Designing a nanobody against an acyl carrier protein

The target is the acyl carrier protein from Aquimarina: MENLLDEIAEIIAPIAECDIADVTPDVNLPNTLGVDSLRGLEIMVMIERKFKVKLSEERLQEMTTPKRIANMITEQL

The starting nanobody, numbered sequentially rather than by an antibody scheme, is: QVQLQESGGGLVQPGGSLRLSCAASGSVSSIQDMGWYRQPPGKQREWVATIYNGKIKEYADSVKGRFAISRDNAKNTVYLQMNDLKPEDTAVYYCNADTKSRSSWGQGTQVTVSS

The two are predicted to dock like this:
Amino acid sequence: MENLLDEIAEIIAPIAECDIADVTPDVNLPNTLGVDSLRGLEIMVMIERKFKVKLSEERLQEMTTPKRIANMITEQL
Amino acid sequence: QVQLQESGGGLVQPGGSLRLSCAASGSVSSIQDMGWYRQPPGKQREWVATIYNGKIKEYADSVKGRFAISRDNAKNTVYLQMNDLKPEDTAVYYCNADTKSRSSWGQGTQVTVSS
Repeated sequence: MENLLDEIAEIIAPIAECDIADVTPDVNLPNTLGVDSLRGLEIMVMIERKFKVKLSEERLQEMTTPKRIANMITEQL
Repeated sequence: QVQLQESGGGLVQPGGSLRLSCAASGSVSSIQDMGWYRQPPGKQREWVATIYNGKIKEYADSVKGRFAISRDNAKNTVYLQMNDLKPEDTAVYYCNADTKSRSSWGQGTQVTVSS
């Protein structure tokens, strides 16, 4: 799978209302980009649809950086 | 805890190649991904490449097609094959390993691409 982090950033940037360049692999989504729990759930739904994976709501708090989201996706491939 | 040791840096001419290695030890079963970052002179550290679960690979746009990441799971070692090197690839290269709770970093290995 190529461009996984780019595809994640394309989902995050509009929901977080930030510049896509600010969505680096290690950026802290709640603390730096202001992603609250509602926006985190929106991101989770879009990830599930884009990558055809199932993510549990209990794991929402693991979604702290784009790279951690990538890890959650790759666990299921 | 995970400990990381890089090797393979050096001086190379433009167009040349180098292979970096990073050996992981300690709690290696907890590692989710390994990868490489670099810090060019006077600039912030930037992401280069990551390998997830030993098989899925991602690259920064600036290195796609020139660099290849791989992992030998038996040796818990990740490699970065760097081809067609350019002066802008000059940096200290850092190995990184992430678990669910921690990021571990090596001490860095210098790569210099100069005529």

All structures and binding effects here are computed predictions, and none is an experimental finding.

We begin with the binder's Y52, in CDR2, which rests against the target's helical residues A70, N71 and T74. Does the replacement Y52F leave binding better or worse than in the starting design?

Far better, the prediction says, and this design becomes the incumbent, the one we build on and compare against. F52 keeps those contacts and adds the target's L5 and K67, although the binder's K64 and T99 lose hydrogen bonds. Without its hydroxyl, the ring probably settles more comfortably against the nonpolar parts of this patch.

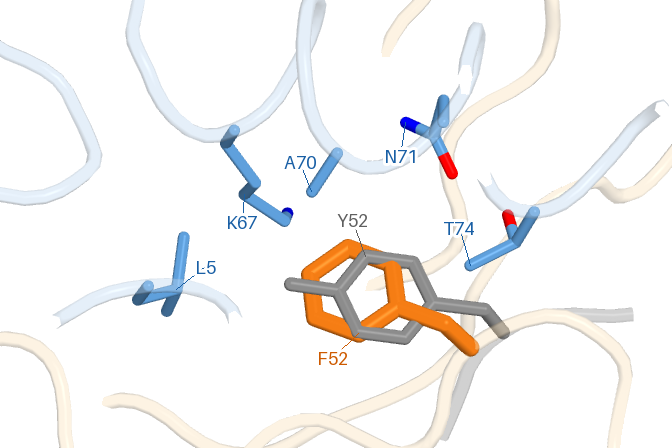
Y52F, with the old side chain gray, the new one orange, and target residues L5, K67, A70, N71 and T74 blue. The close-ups each come from a single predicted structure, whose polar contacts are dashed; the description keeps to bonds found in a majority of the models.

In CDR3, the binder's N96 forms a hydrogen bond with the target's K67. Should N96W be considered a gain for binding?

No, it is predicted to lose a great deal. The variant cannot be placed reliably on the target. Tryptophan cannot accept a hydrogen bond as the amide does, and it may be too bulky here.

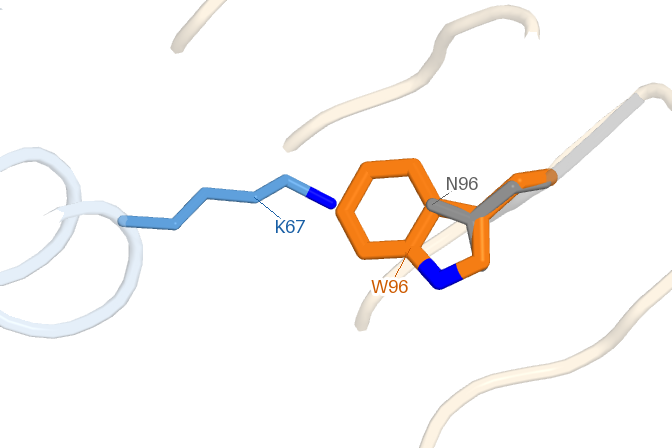
N96W, overlaid on the earlier pose, beside target K67.

What effect would you expect from N96Q, which lengthens that same partner of target K67 by one carbon?

Essentially none is expected, and the incumbent stays. Q96 keeps the hydrogen bond, while the binder's T99 regains its backbone bond to target R68 and its F52 slips away from target K67. An amide of either length seems to serve.

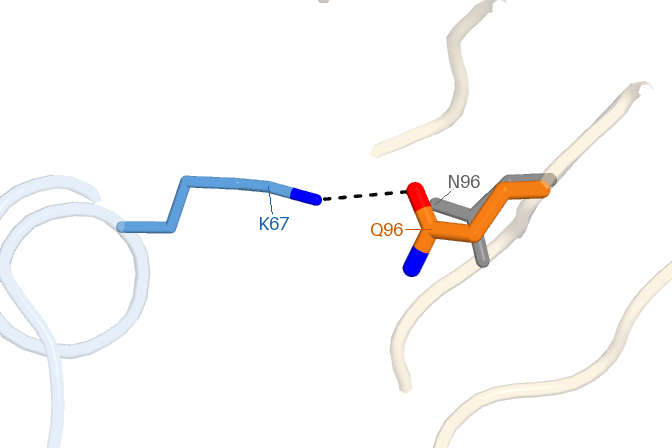
N96Q beside target K67.

The binder's D33, in CDR1, makes a salt bridge with target K67 and a hydrogen bond with target N71. Is a design combining D33G with N96P, which alters that lysine's amide partner too, worse at binding than the incumbent?

Yes, far worse by prediction, with no dependable bound arrangement. Neither new side chain can form hydrogen bonds, and both could disturb the backbone, but we cannot separate their effects.

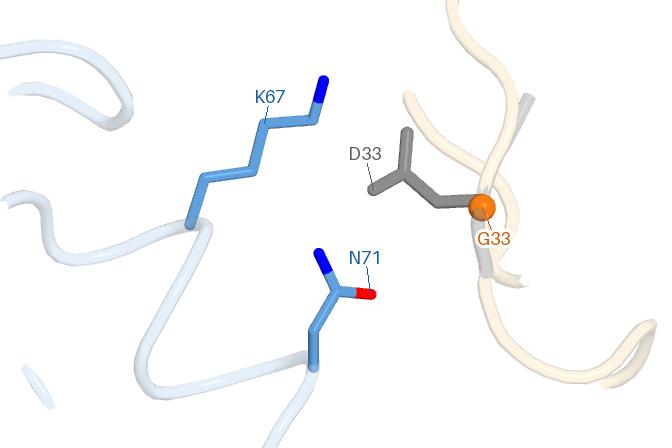
D33G, overlaid on the earlier pose, with target K67 and N71.

Return to the binder's F52, nestled among the target's L5, K67, A70, N71 and T74. Can you tell me whether F52T binds better or worse than the incumbent?

Much worse, as modelled, and its position on the target becomes uncertain. Threonine is probably too small and polar to cover the surface that the ring covers.

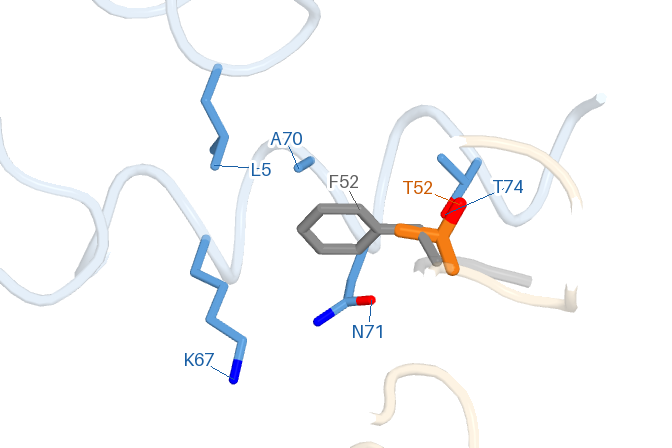
F52T, overlaid on the earlier pose, with target L5, K67, A70, N71 and T74.

The binder's K55, in CDR2, has no lasting contact with the target. Its K100, in CDR3, sits near the like-charged target R59 and bonds through its backbone to target R68. Do K55V and K100R together count as a gain?

Yes, they gain predicted binding, and both are carried forward. R100 keeps the backbone bond, lies against target R59 despite their shared charge, and forms a salt bridge with target E62. Elsewhere in the binder, T99 recovers its backbone bond, while N53 and E58 each give up a hydrogen bond. V55 still makes no steady contact, so the salt bridge is a tempting explanation, but neither replacement is tested alone.

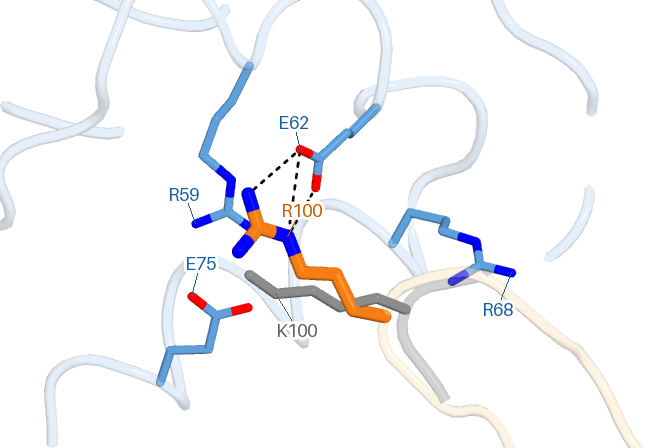
K100R with target R59, E62, R68 and E75.

Now pair F52L, at the binder's ring against the target helix, with D98K, at a CDR3 aspartate that forms a salt bridge with target K67. In brief, what is the expected effect?

Binding is expected to fall sharply, and no trustworthy complex emerges. Reversing the charge could repel the target's lysine, and leucine could cover less of the helix. Either or both may be responsible.

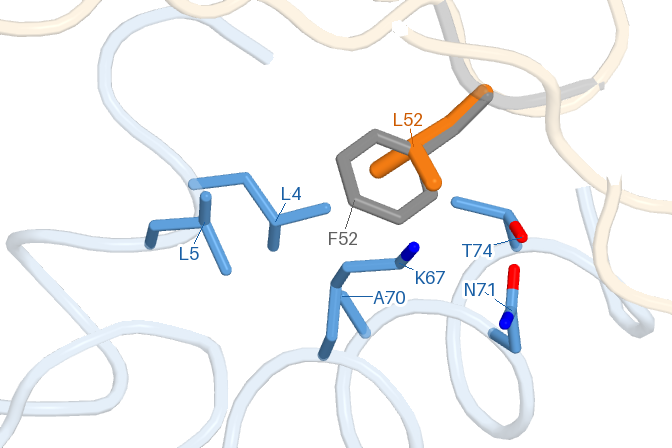
F52L, overlaid on the earlier pose, with target L4, L5, K67, A70, N71 and T74.

The binder's Q32, in CDR1, touches target N71 and bonds to target E75, while its R100 engages the target's R59, E62 and R68. Is a design with Q32R and R100K worse than the incumbent?

Yes, its computed binding is far worse. R32 forms a salt bridge with target E75 but also brings positive charge near target R59 and R68. K100 keeps the bridge to target E62 but no longer rests on R59. Repulsion may outweigh the new attraction, though the blame cannot be divided.

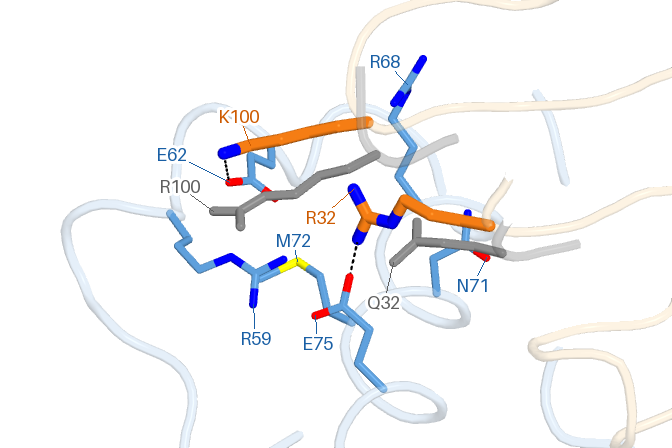
Q32R and R100K with target R59, E62, R68, N71 and E75.

Consider again the binder's D33, paired with target K67 and N71. Does D33E, with the same charge on a longer arm, bind better or worse?

Far worse, according to the prediction, which finds no convincing way to seat it. Since the charge is unchanged, the likely trouble is fitting the extra length.

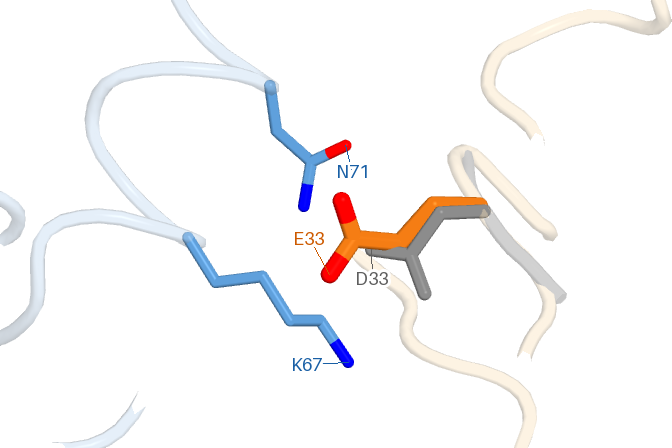
D33E, overlaid on the earlier pose, with target K67 and N71.

In the incumbent, I56 of CDR2 touches the target's M1. Should we call I56Y a gain for binding?

No, predicted binding drops. Y56 lies against target T74 and L77 instead, and the binder's N53 regains its bond to the backbone of target T74. These contacts do not explain the loss.

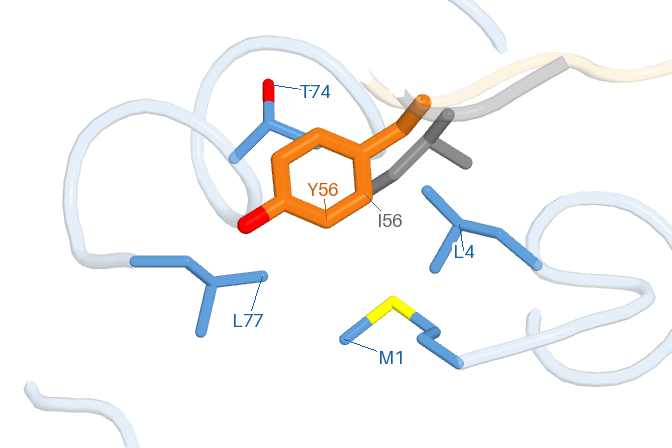
I56Y with target M1, L4, T74 and L77.

What do you expect from D33S, which gives the binder a hydroxyl where its carboxylate meets target K67 and N71?

It is expected to enhance binding, and this design becomes the incumbent. S33 gives up the salt bridge but keeps the hydrogen bond to target N71. The binder's T50 now touches target K67, and its N53 both touches and bonds to target T74, although its F52 leaves target L5. A small polar group apparently lets the neighbors settle, and that may matter more here than charge.

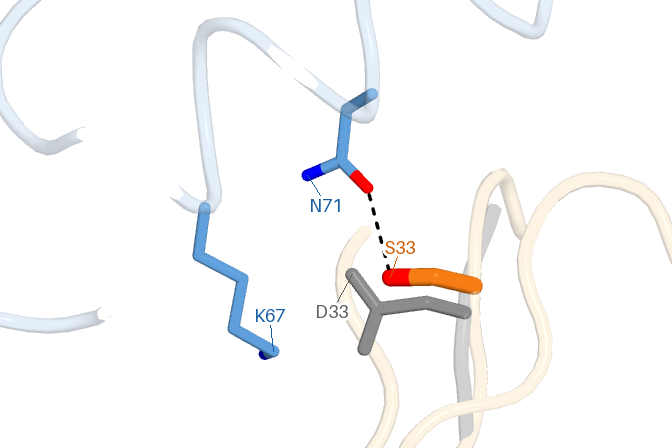
D33S with target K67 and N71.

The binder's N53, in CDR2, thus rests on target T74 and bonds to its backbone. Is N53Y worse at binding than the incumbent?

Yes, by a wide predicted margin. Y53 only grazes target T74, and the hydrogen bond is gone. The binder's D98 also loses a salt bridge that it makes to target R68 in the incumbent. The large ring probably cannot reproduce the short amide's close approach.

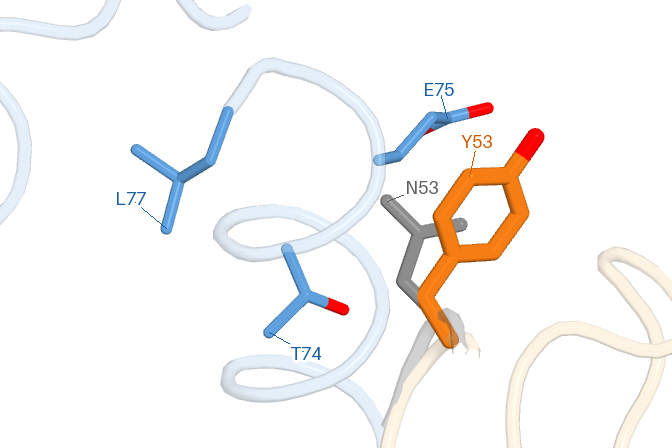
N53Y with target T74, E75 and L77.

The binder's S33 holds a hydrogen bond to target N71. Would you say S33V leaves binding better or worse?

Much worse, as computed. V33 touches target K67 and N71 but has no hydroxyl to bond with, and the binder's framework Y37 loses its hydrogen bond to target D26. Nonpolar contact seems a poor substitute for serine's bond.

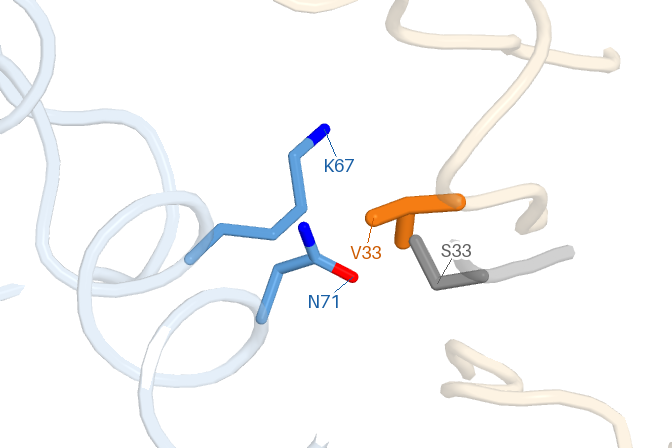
S33V with target K67 and N71.

The binder's F52 now covers target K67, A70, N71 and T74. Is F52L, this time alone, a gain?

No, it brings a large predicted loss. L52 reaches only target A70, and the neighboring binder residue N53 lets go of target T74. Being hydrophobic is apparently not enough, and the broad, flat ring is probably what spans this surface.

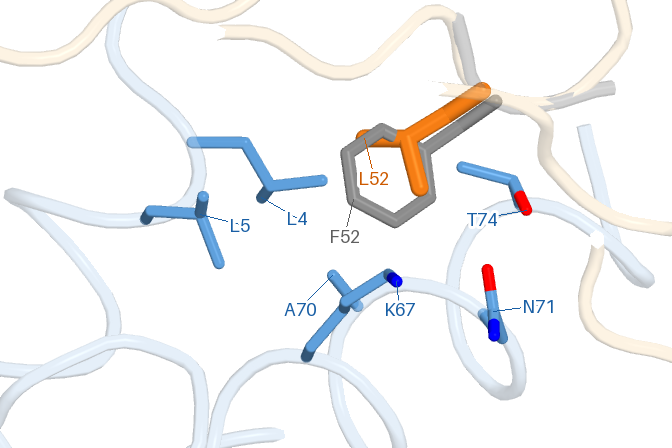
F52L with target L4, L5, K67, A70, N71 and T74.

The binder's E58, in CDR2, lies along target N3, L4 and L5 and bonds to the backbone of L4. Its D98 forms salt bridges with target K67 and R68 and bonds to target N71. What effect should E58H with D98A have?

It is expected to diminish binding greatly, leaving no clear bound position. Removing both acids plausibly loosens separate anchors, though this design cannot tell us which matters more.

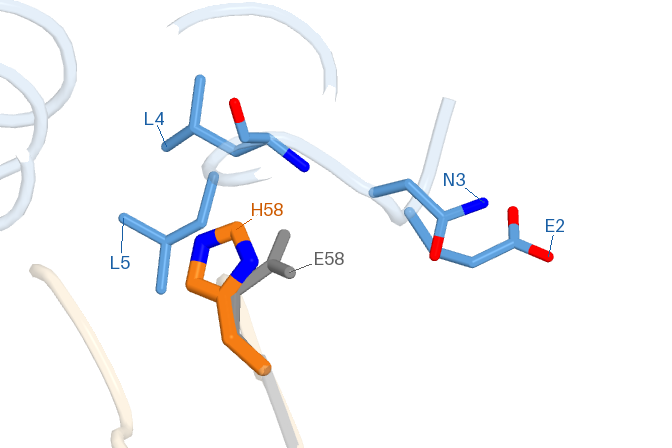
E58H, overlaid on the earlier pose, with target E2, N3, L4 and L5.

The binder's Q32 still touches target N71 and bonds to target E75. Does Q32W bind worse than the incumbent?

Yes, it is predicted to be worse. W32 spreads over target R68, N71 and E75 without making the hydrogen bond, and the binder's D98 and T99 lose their hold on target R68. The added surface probably fails to repay those polar interactions.

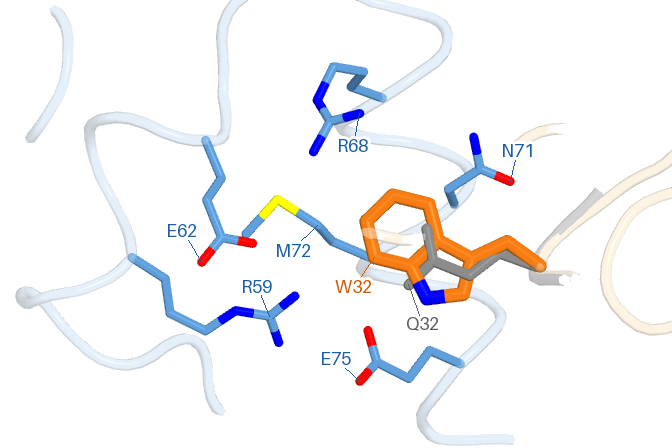
Q32W with target R59, E62, R68, N71 and E75.

Go back to the binder's E58, bonded to the backbone of target L4 at the start of a helix. Is binding better or worse with E58K?

The modelled binding is far worse. K58 still touches target L4 and L5, but bonds to the backbone of target M1 and E2 instead. The first turn of a helix exposes backbone NH groups, which likely suit a carboxylate much better than a positive amine.

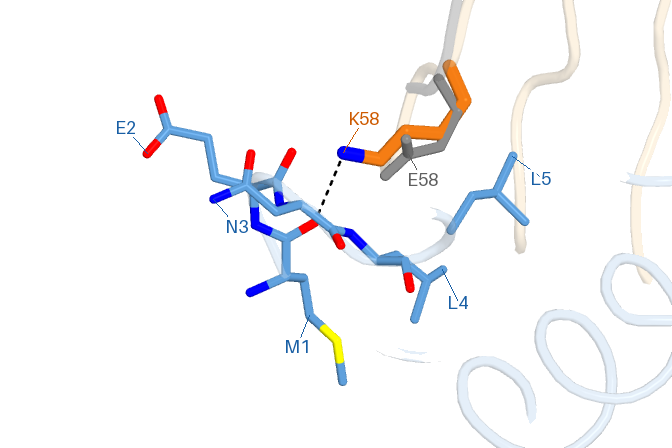
E58K with target M1, E2, N3, L4 and L5.

Should S33K, which replaces the binder's hydroxyl partner for target N71, be considered a gain?

No, it loses heavily in the prediction, and no reliable complex is found. A long, positive side chain probably fits badly beside the target's K67 and R68.

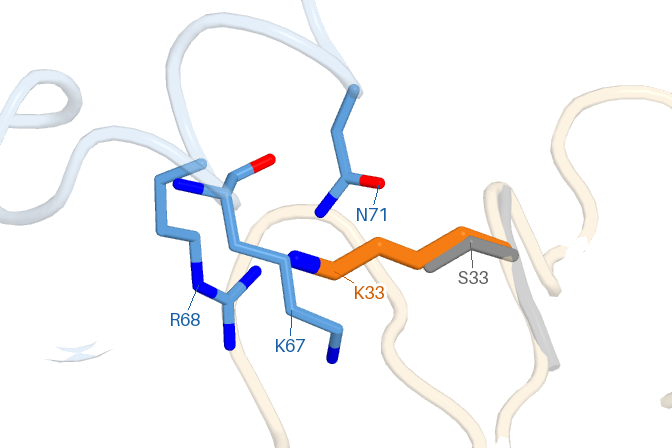
S33K, overlaid on the earlier pose, with target K67, R68 and N71.

The binder's D98 engages target K67, R68 and N71. What is your short answer on the effect of D98E?

It is expected to weaken binding. E98 keeps the salt bridge to target K67 but loses target R68 and N71, and the binder's T99 loses its backbone bond. The shorter aspartate seems to hold the charge where these partners can share it.

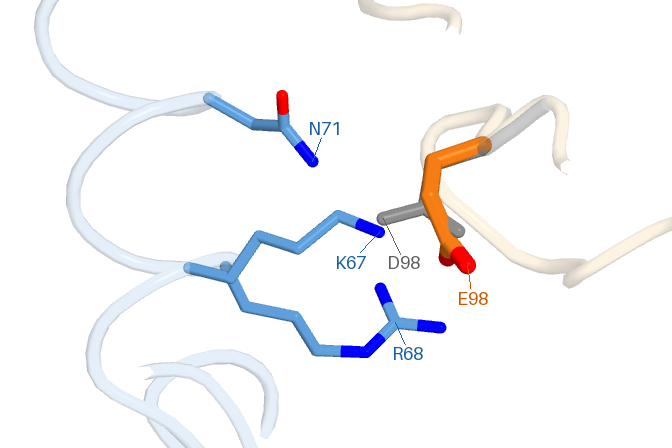
D98E with target K67, R68 and N71.

The best design overall carries D33S, Y52F, K55V and K100R, and is predicted to bind far better than the start: QVQLQESGGGLVQPGGSLRLSCAASGSVSSIQSMGWYRQPPGKQREWVATIFNGVIKEYADSVKGRFAISRDNAKNTVYLQMNDLKPEDTAVYYCNADTRSRSSWGQGTQVTVSS

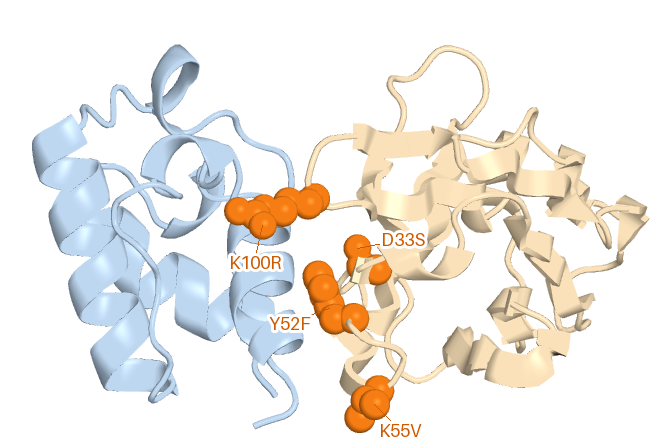
The whole final complex, with the target pale blue, the binder pale orange, and side chains that differ from the start as orange spheres.

So what does this target want from a binder? The predictions favor a close fit around the target helix running from K67 to E75. On the binder, that means phenylalanine at 52 to span the helix, a small polar serine at 33 for target N71, and aspartate at 98 for target K67 and R68. Amides suit binder positions 32, 53 and 96, with either asparagine or glutamine at 96. Glutamate at 58 meets the target's backbone at L4, while the binder's framework Y37 and W47, never varied, cover target D26, L5 and P25. Arginine at 100 reaches target E62, though its benefit appears only alongside K55V.

The predictions argue against bulky aromatics at binder positions 32, 53, 56 and 96, against losing the ring at 52, and against lysine at 33 or 58. They also discourage valine or glutamate at 33 and glutamate at 98, where a side chain's length and hydrogen bonding seem to count along with its charge.